# Nanobody substitutions at the surface of an Asgard Roadblock/LAMTOR2 protein

The target was a Roadblock/LAMTOR2 domain-containing protein from the Asgard group.

Target sequence, possibly a single domain: MSLSGQQIEEMLREFESNTEGVLGCSIIYAKDALLLAESSQQFERLVIQWLSEKMLSLAKESLQQLMKEYTLMSVTIEEKDHFVYLRPIGEEYYAVIITTKEENRGLLEHNIKRLLQRLTPMMVT

Starting nanobody, numbered sequentially rather than by an antibody scheme: EVQLVESGGGVVQPGGSLRLSCVASRIISNKTPIAWYRQTPGNQRDWLATILRQGVTFYADSVKGRFTVSRDNAKNTVYLQMNSLRPEDTALYYCRDLRRDYWGQGTLVTVSS

A model of the two together, with the target as the first chain:
């Protein structure tokens, strides 16, 4: 039995549990927003997939019109009480992170960066 | 053209087991993520499991603990081991090359008394 997928799922659960304000964290396949792993089932799979596809499509199409060359590093939606982040994991995956608005956004960003640093070598060779 | 071929489907009783195979062309699937899906009539294809090129696996909650995906790199083959089968597992099962978005033709699994 492969333990690395379970380790990744545990890392997502640990991230959600130990980072104040995180409501959910998922990993998607970039090409079609297929949801591969999630920290919890607080959000419906189909909603996360649809949201991710739309956010990525809009961001990429917009950048293609504005820039000759680009590297997409993040997409963020902010509403009154929440953030939704998409962050790349290598070239083929994204992390989708849904949060409340916490006073220490720097700590949130630090913890996101640490998560991505741990995930990338496990998912990308 | 079809570059993935599923096999191993058949009729099995509840509680039984089957192993499905997905054979890929030598170049396309050797190091590509492969996913398994299933489909019942009138419904969309449901994702079941994915195996990444380095052997990392993910599973849908509905099959976690019962299904195991694995890969034989020498044969360019991905397997889906299905245990503790239930009538609701009756479906047409597909493998998919996620990078190239290729699908096989499907193999039928029927779980009935």
């Amino acid at each position: 039995m492969s333990l690395s997928g379970q380790q990744i799922e545990e890392m997502l659960r640990e991230f959600e549990s130990n980072t104040e304000g995180v409501l959910g964290c998922s990993i998607i396949y970039a090409k079609d927003a297929l949801l591969l792993a999630e920290s919890s089932q607080q959000f419906e799979r189909l909603v996360i997939q649809w949201l991710s596809e739309k956010m990525l499509s809009l961001a990429k199409e917009s950048l293609q019109q504005l820039m000759k060359e680009y590297t997409l590093m993040s997409v963020t939606i902010e509403e009154k009480d929440h953030f939704v982040y998409l962050r790349p994991i290598g070239e083929e995956y994204y992390a989708v992170i849904i949060t409340t608005k916490e006073e220490n956004r720097g700590l949130l960003e630090h913890n996101i960066k640490r998560l991505l640093q741990r995930l990338t070598p496990m998912m990308v060779t | 053209e079809v570059q993935l071929v599923e096999s191993g489907g058949g009729v099995v009783q509840p509680g039984g087991s089957l192993r499905l195979s997905c054979v890929a062309s030598r170049i396309i699937s050797n190091k590509t993520p492969i996913a398994w899906y299933r489909q019942t009539p009138g419904n969309q294809r449901d994702w079941l499991a994915t195996i990444l090129r380095q052997g990392v696996t993910f599973y849908a909650d509905s099959v976690k603990g019962r299904f195991t995906v694995s890969r034989d790199n020498a044969k360019n083959t991905v397997y889906l081991q299905m245990n503790s089968l239930r009538p609701e597992d009756t479906a047409l099962y597909y493998c998919r090359d996620l990078r190239r978005d290729y699908w096989g033709q499907g193999t039928l699994v029927t779980v009935s008394s």

Binding was never measured; all structures and outcomes below were computed predictions.

## Round 1. Binder position 33

The substitution p.Pro33Gly replaced a CDR1 proline that grazed target Tyr29 and Tyr93. Predicted target binding was greatly diminished relative to the starting design, which remained the reference. No reliable binding arrangement emerged. Since the proline made so little contact, its ring may have mattered chiefly by restraining the loop, which glycine cannot do.

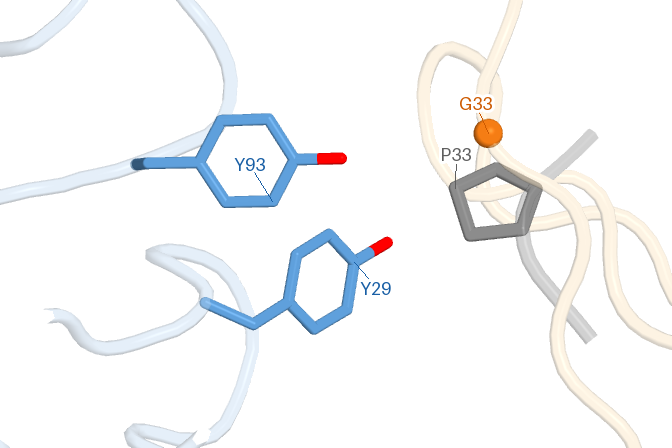
Binder p.Pro33Gly beside target Tyr29 and Tyr93, with the old side chain gray, the new one orange and target residues blue. Only one of the repeated predictions is pictured each time, with dashes for its possible hydrogen bonds; the text counts only contacts that most of the models share.

## Round 2. Binder position 98

Leu98 of CDR3, altered by p.Leu98Phe, had rested against target Tyr29 and Leu34. In this variant, predicted recognition was far poorer than in the reference, and the complex could not be modelled with confidence. Phenylalanine is also hydrophobic, so the likely difficulty was fitting its broad, rigid ring.

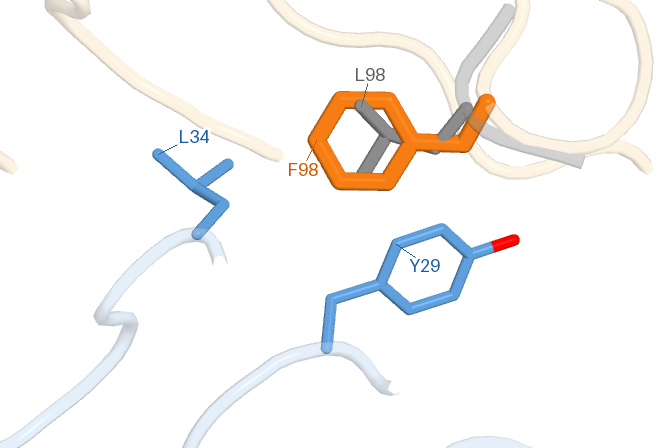
Binder p.Leu98Phe with target Tyr29 and Leu34.

## Round 3. Binder positions 56, 58 and 96

The substitutions were p.Val56Ala + p.Phe58Tyr + p.Arg96Lys. In CDR2, Val56 had touched target Ser4, while Phe58 lay against target Gly5, Ile8, Leu36, Ala37 and Met123. Arg96 of CDR3 had formed a salt bridge with target Asp32.

Modelled recognition was much poorer, with no dependable placement of the binder. A hydroxyl added at position 58 might have suited those largely nonpolar surroundings badly, but the individual effects could not be separated.

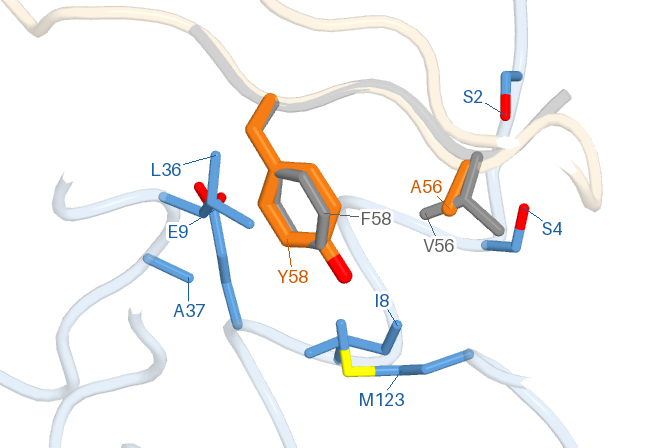
Binder p.Phe58Tyr and p.Val56Ala, laid onto the reference pose, with target Ser2, Ser4, Ile8, Glu9, Leu36, Ala37 and Met123.

## Round 4. Binder position 98

The substitution p.Leu98Thr changed the leucine that met target Tyr29 and Leu34. Predicted binding was sharply diminished, and the binder's position became uncertain. Threonine is short, polar and branched at the β-carbon, and probably could not cover this hydrophobic patch.

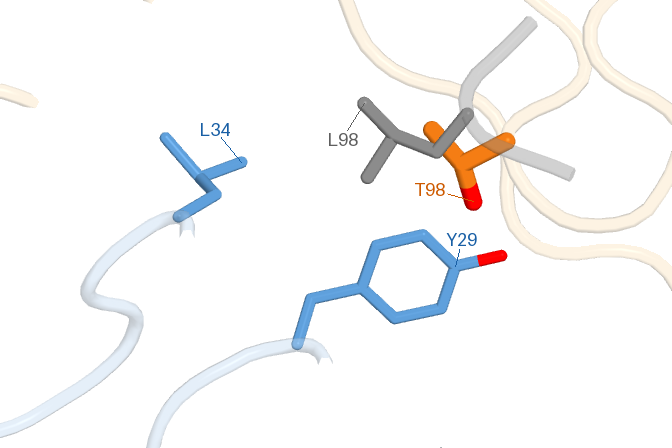
Binder p.Leu98Thr with target Tyr29 and Leu34.

## Round 5. Binder positions 56, 58 and 98

The combination p.Val56Ile + p.Phe58Gly + p.Leu98Val involved the valine beside target Ser4, the phenylalanine on the patch around target Ile8 and Leu36, and the leucine on target Tyr29 and Leu34. Computed recognition fell far below that of the reference, and no credible complex was obtained. Removing the ring at 58 and shortening residue 98 could each have cost hydrophobic packing.

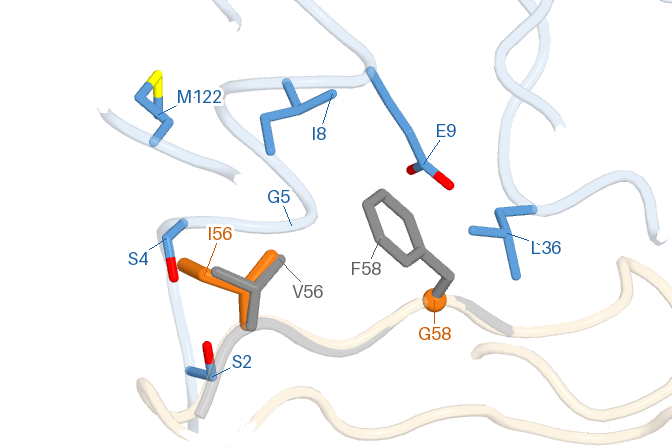
Binder p.Phe58Gly and p.Val56Ile, laid onto the reference pose, with target Ser2, Ser4, Gly5, Ile8, Glu9, Leu36 and Met122.

## Round 6. Binder position 98

With p.Leu98Met, the residue against target Tyr29 and Leu34 became methionine. Predicted recognition was better, and this variant became the reference.

Met98 packed against target Tyr29 only, and binder Arg99 lost its backbone hydrogen bond to that tyrosine, so the contacts did not explain the gain. A flexible, unbranched side chain may simply have fitted the aromatic surface with less strain.

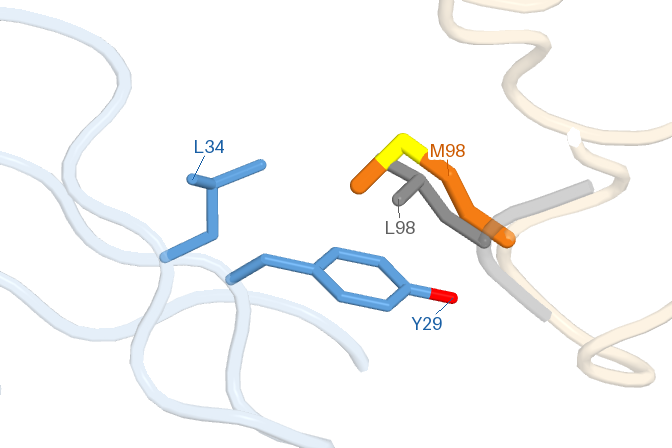
Binder p.Leu98Met with target Tyr29 and Leu34.

## Round 7. Binder positions 53, 98 and 99

Next came p.Arg53Asn + p.Met98Ile + p.Arg99Pro. Arg53 of CDR2 had paired with target Glu92, Met98 had leaned on target Tyr29, and the backbone of Arg99 had hydrogen-bonded to target Lys31.

Predicted binding was severely diminished, leaving no trustworthy model of the interface. Loss of the charge pair, β-branching at 98 and proline's constraint on the CDR3 backbone were all possible causes.

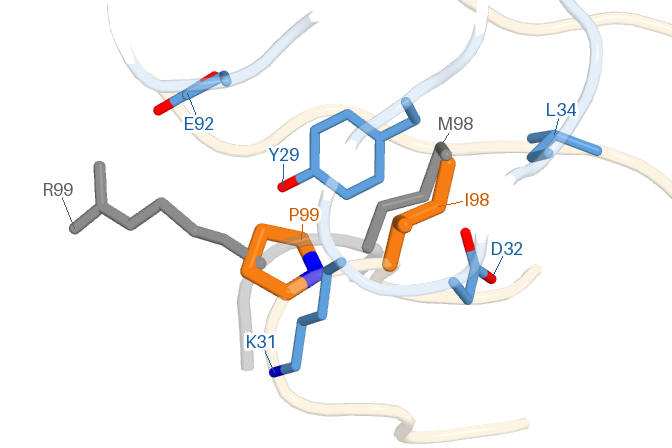
Binder p.Met98Ile and p.Arg99Pro with target Tyr29, Lys31, Asp32, Leu34 and Glu92.

## Round 8. Binder position 52

The substitution p.Leu52Asp replaced a CDR2 leucine lying against target Tyr93 and Met123. Predicted recognition was poorer than in the reference.

Asp52 hydrogen-bonded to target Tyr93 but gave up the packing, and binder Gln54 lost its bond to the backbone of target Met122. The new bond probably failed to repay the cost of stripping water from a carboxylate beside nonpolar groups.

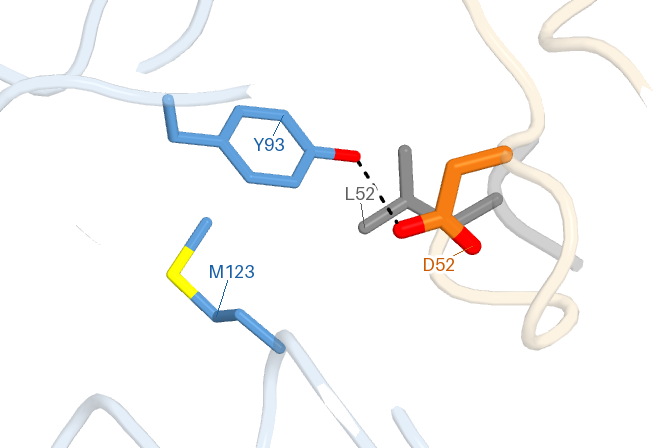
Binder p.Leu52Asp with target Tyr93 and Met123.

## Round 9. Binder position 96

The substitution p.Arg96Leu changed the arginine paired with target Asp32. Modelled recognition was essentially intact, and the reference was retained.

Leu96 found no lasting partner, and the backbone bond from binder Arg99 to target Lys31 also disappeared. The salt bridge evidently contributed little, perhaps because water solvated the separated charges about equally well.

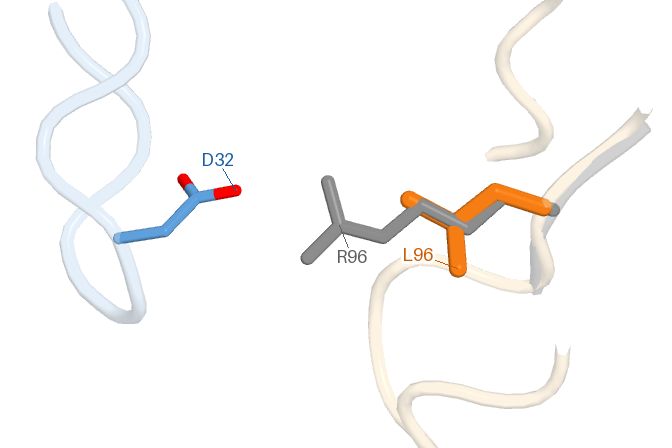
Binder p.Arg96Leu with target Asp32.

## Round 10. Binder position 54

Gln54 of CDR2, replaced in p.Gln54Gly, had hydrogen-bonded to the backbone of target Met122 and Met123 and rested on target Thr125. Predicted binding was approximately preserved, and the reference did not change.

Gly54 bonded to target Thr125 through its own backbone. This alternative may have offset the missing side chain, suggesting that the end of the target chain could be engaged in several ways.

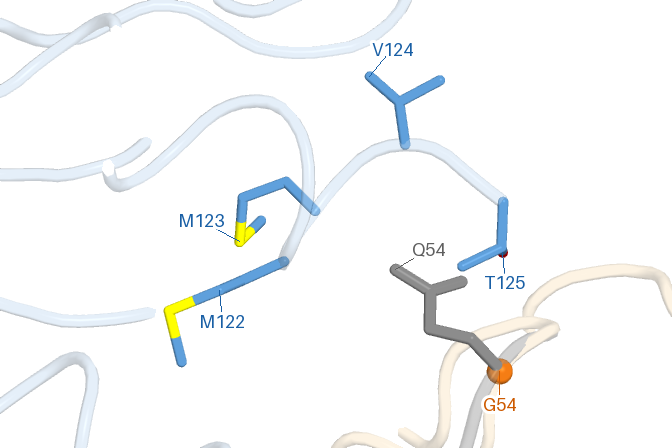
Binder p.Gln54Gly with target Met122, Met123, Val124 and Thr125.

## Round 11. Binder positions 54, 96 and 99

The set p.Gln54Pro + p.Arg96Lys + p.Arg99Trp altered the glutamine bonded to target Met122 and Met123, the arginine paired with target Asp32, and the arginine whose backbone met target Lys31. Predicted recognition was far weaker than in the reference, without a well-defined complex.

Because position 96 had tolerated leucine, lysine seemed the least likely cause. Proline could have distorted CDR2, or tryptophan crowded CDR3.

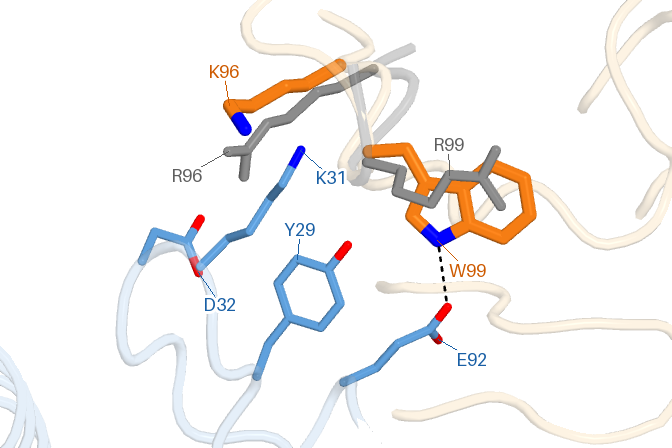
Binder p.Arg99Trp and p.Arg96Lys with target Tyr29, Lys31, Asp32 and Glu92.

## Round 12. Binder positions 54, 96 and 100

The substitutions were p.Gln54Glu + p.Arg96Tyr + p.Arg100Ile. Gln54 had engaged target Met122, Met123 and Thr125, Arg96 had paired with target Asp32, and Arg100 of CDR3 had brushed target Lys31. Computed recognition was poorer.

Glu54 held no consistent contact, although binder Arg53 gained a bond to the backbone of target Met123. Tyr96 and Ile100 only skimmed target Asp32 and Lys31, respectively. Glutamate cannot donate hydrogen bonds to backbone carbonyls as glutamine can, which may have contributed.

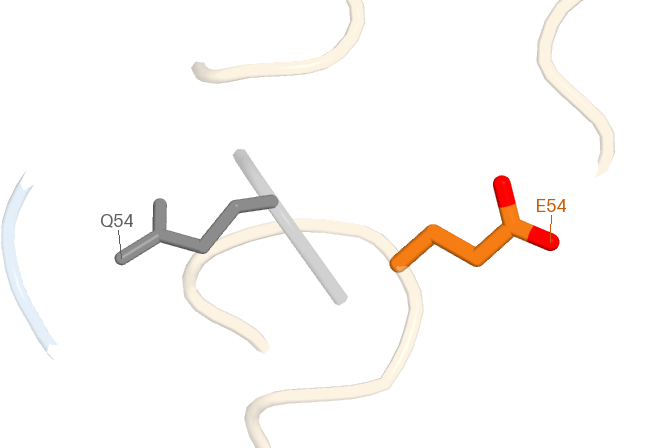
Binder p.Gln54Glu, with the old binder laid onto the new pose and no target residue near enough to draw.

## Round 13. Binder position 98

The substitution p.Met98Val replaced the methionine resting on target Tyr29. Predicted binding was greatly diminished, and no convincing arrangement was found. Valine has nearly the shape of threonine without the hydroxyl, so their shared result pointed to short reach or β-branching rather than polarity alone.

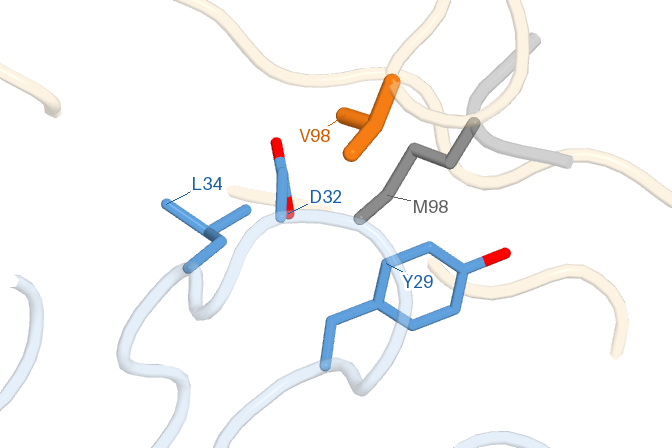
Binder p.Met98Val with target Tyr29, Asp32 and Leu34.

## Round 14. Binder positions 54, 57 and 100

The combination was p.Gln54Lys + p.Thr57Ile + p.Arg100Asp. Gln54 had engaged target Met122, Met123 and Thr125, Thr57 of CDR2 had shared a main-chain hydrogen bond with target Gly5, and Arg100 had grazed target Lys31. Predicted recognition improved over the reference, and all three substitutions were carried forward.

Lys54 bonded to the backbone of target Pro121 and lay against target Thr125. Ile57 kept the main-chain bond, and Asp100 remained marginal. Binder Val56 gained target Ile8, while binder Phe58 lost target Met123. Lysine may have suited the carbonyls at the end of the target helix, and aspartate the nearby target Lys31, but no substitution could be credited alone.

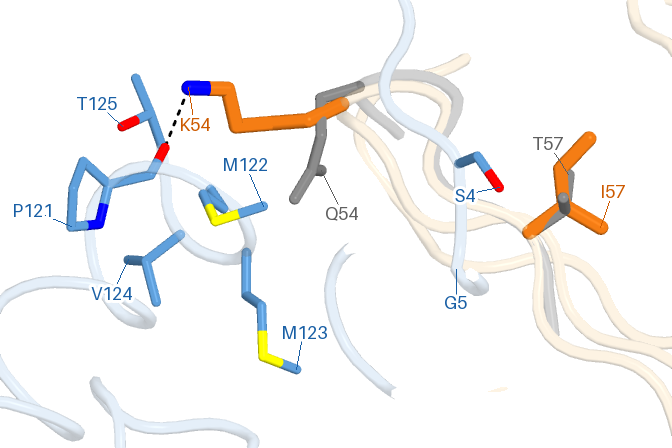
Binder p.Gln54Lys and p.Thr57Ile with target Ser4, Gly5 and Pro121 through Thr125.

## Round 15. Binder positions 50, 54 and 100

In p.Thr50Leu + p.Lys54Asp + p.Asp100Thr, the outgoing residues were the CDR2 threonine on target Leu36, the lysine at target Pro121 and Thr125, and the aspartate near target Lys31. Modelled recognition was much poorer, and the binder could not be placed reliably. An acid at 54 again accompanied a decline, although crowding by Leu50 was also plausible.

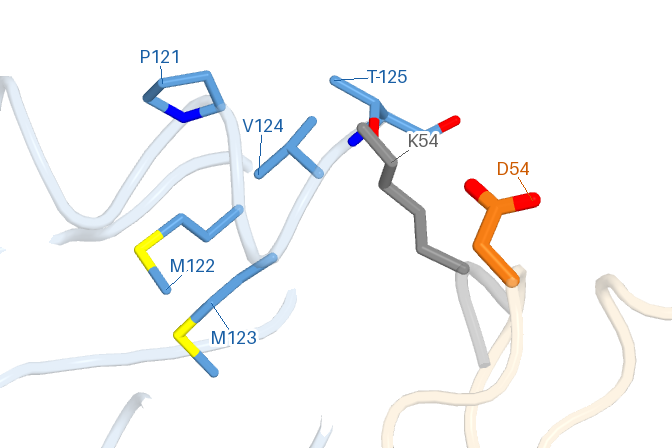
Binder p.Lys54Asp with target Pro121 through Thr125.

## Round 16. Binder position 33

The substitution p.Pro33Trp replaced the proline, which in this reference packed against target Tyr29. Predicted binding was strongly diminished.

Trp33 spread across target Tyr29, Glu92 and Tyr93. Elsewhere, binder Thr50 lost target Leu36, binder Val56 exchanged target Leu3 for Ser4, and target Met123 passed from binder Leu52 to Phe58. The bulky ring probably won its contacts by unseating CDR2, while also sacrificing proline's rigidity.

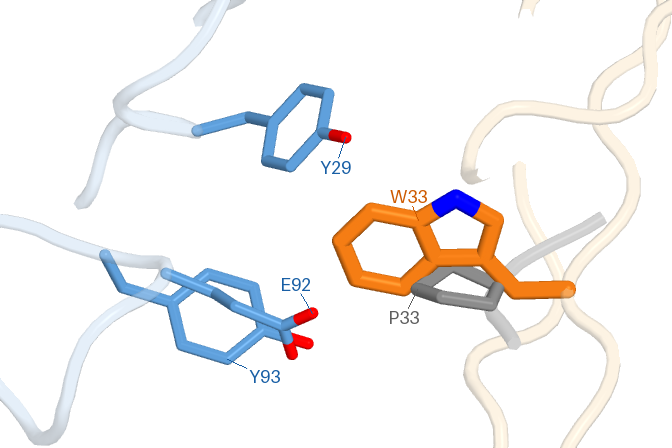
Binder p.Pro33Trp with target Tyr29, Glu92 and Tyr93.

## Round 17. Binder position 52

The substitution p.Leu52Thr changed the leucine against target Tyr93 and Met123. Predicted recognition was improved over the reference, and the variant took its place.

Thr52 kept only target Tyr93, but binder Phe58 regained target Met123. Binder Lys54 added packing on target Met122 and a bond to the backbone of target Val124. A smaller residue apparently let the end of the target chain settle against CDR2, without the charge that aspartate had introduced.

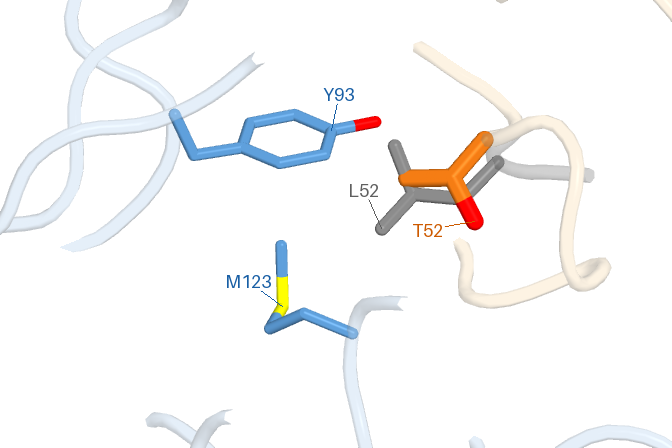
Binder p.Leu52Thr with target Tyr93 and Met123.

## Round 18. Binder positions 57, 96 and 98

The substitutions were p.Ile57Val + p.Arg96Asn + p.Met98Leu. Ile57 had bonded through its main chain to target Gly5, Arg96 had paired with target Asp32, and Met98 by now covered both target Tyr29 and Leu34. Computed recognition was far poorer.

Val57 kept the bond, Asn96 had no persistent partner, and Leu98 reached only target Tyr29. Binder Lys54 lost its hold on target Val124. The return to leucine probably contributed, given round 6, but was not shown to account for the whole decline.

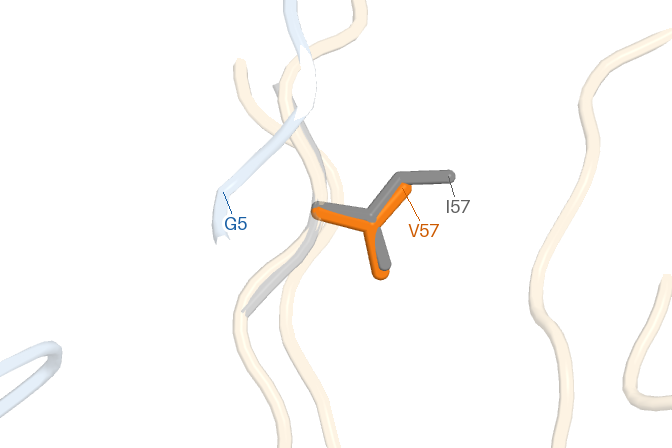
Binder p.Ile57Val with target Gly5.

## Round 19. Binder positions 33, 53 and 98

The set p.Pro33Tyr + p.Arg53Ile + p.Met98Leu altered the proline on target Tyr29, the arginine packed against and paired with target Glu92, and the methionine on target Tyr29 and Leu34. Predicted binding was greatly diminished.

Tyr33 lay against target Tyr29, Glu92 and Tyr93, hydrogen-bonding to the latter two. Leu98 kept methionine's partners, but Ile53 made no stable contact, and binder Lys54 no longer packed on target Val124. As with tryptophan, an aromatic residue at 33 added contacts in a less favorable design, though the lost salt bridge and methionine may also have mattered.

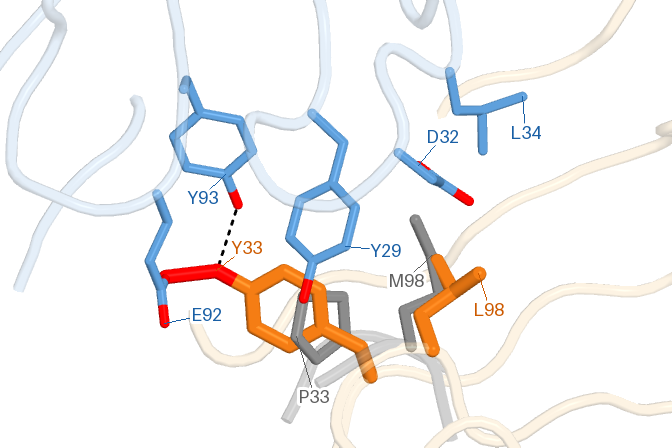
Binder p.Pro33Tyr and p.Met98Leu with target Tyr29, Asp32, Leu34, Glu92 and Tyr93.

## The resulting nanobody

The best design was that of round 17, carrying p.Leu52Thr + p.Gln54Lys + p.Thr57Ile + p.Leu98Met + p.Arg100Asp. Its predicted binding was far better than that of the starting design, and its interface was modelled with confidence.

Final sequence: EVQLVESGGGVVQPGGSLRLSCVASRIISNKTPIAWYRQTPGNQRDWLATITRKGVIFYADSVKGRFTVSRDNAKNTVYLQMNSLRPEDTALYYCRDMRDDYWGQGTLVTVSS

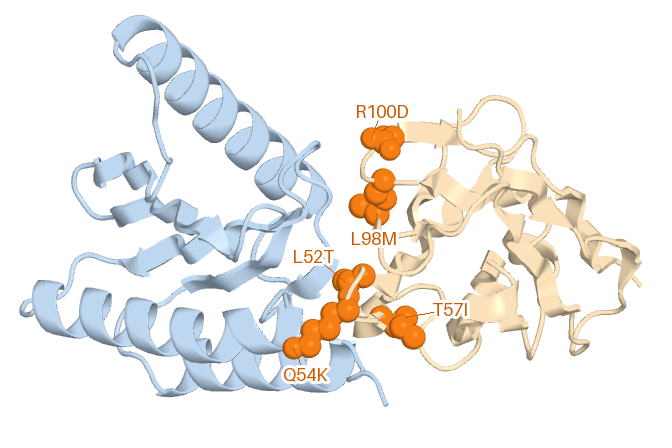
The whole final complex, with the target pale blue, the binder pale orange and side chains differing from the start shown as orange spheres.

## What the predictions favored

The modelled interface rested on hydrophobic side chains of well-matched size. Binder Met98 covered target Tyr29 and Leu34, where leucine served less well and aromatic or short β-branched residues fared badly. Binder Phe58 spanned target Gly5, Ile8, Leu36, Ala37 and Met123, supported by binder Thr50 on target Leu36 and binder Val56 on target Ile8; these were varied only in combinations. Framework Trp47 lay on target Leu34, Leu36 and Arg45 and was never changed.

Near the end of the target chain, the predictions favored a small, uncharged threonine at binder position 52. Lysine at 54, bonding to the target backbone, belonged to a favorable trio with Ile57 and Asp100, although glycine had been tolerated there. Binder Ile57 and Arg99 bonded through their main chains, so backbone shape probably mattered at both.

Among the charge pairs, binder Arg96 with target Asp32 appeared dispensable. Binder Arg53 with target Glu92 was removed only in unfavorable combinations, and framework Lys64 with target Glu9 went untested.

Overall, the predictions favored keeping the compact, rigid proline at binder position 33 and the flexible methionine at 98. They argued against glycine or large rings at 33, against aspartate at 52 and, less certainly, against acidic residues at 54.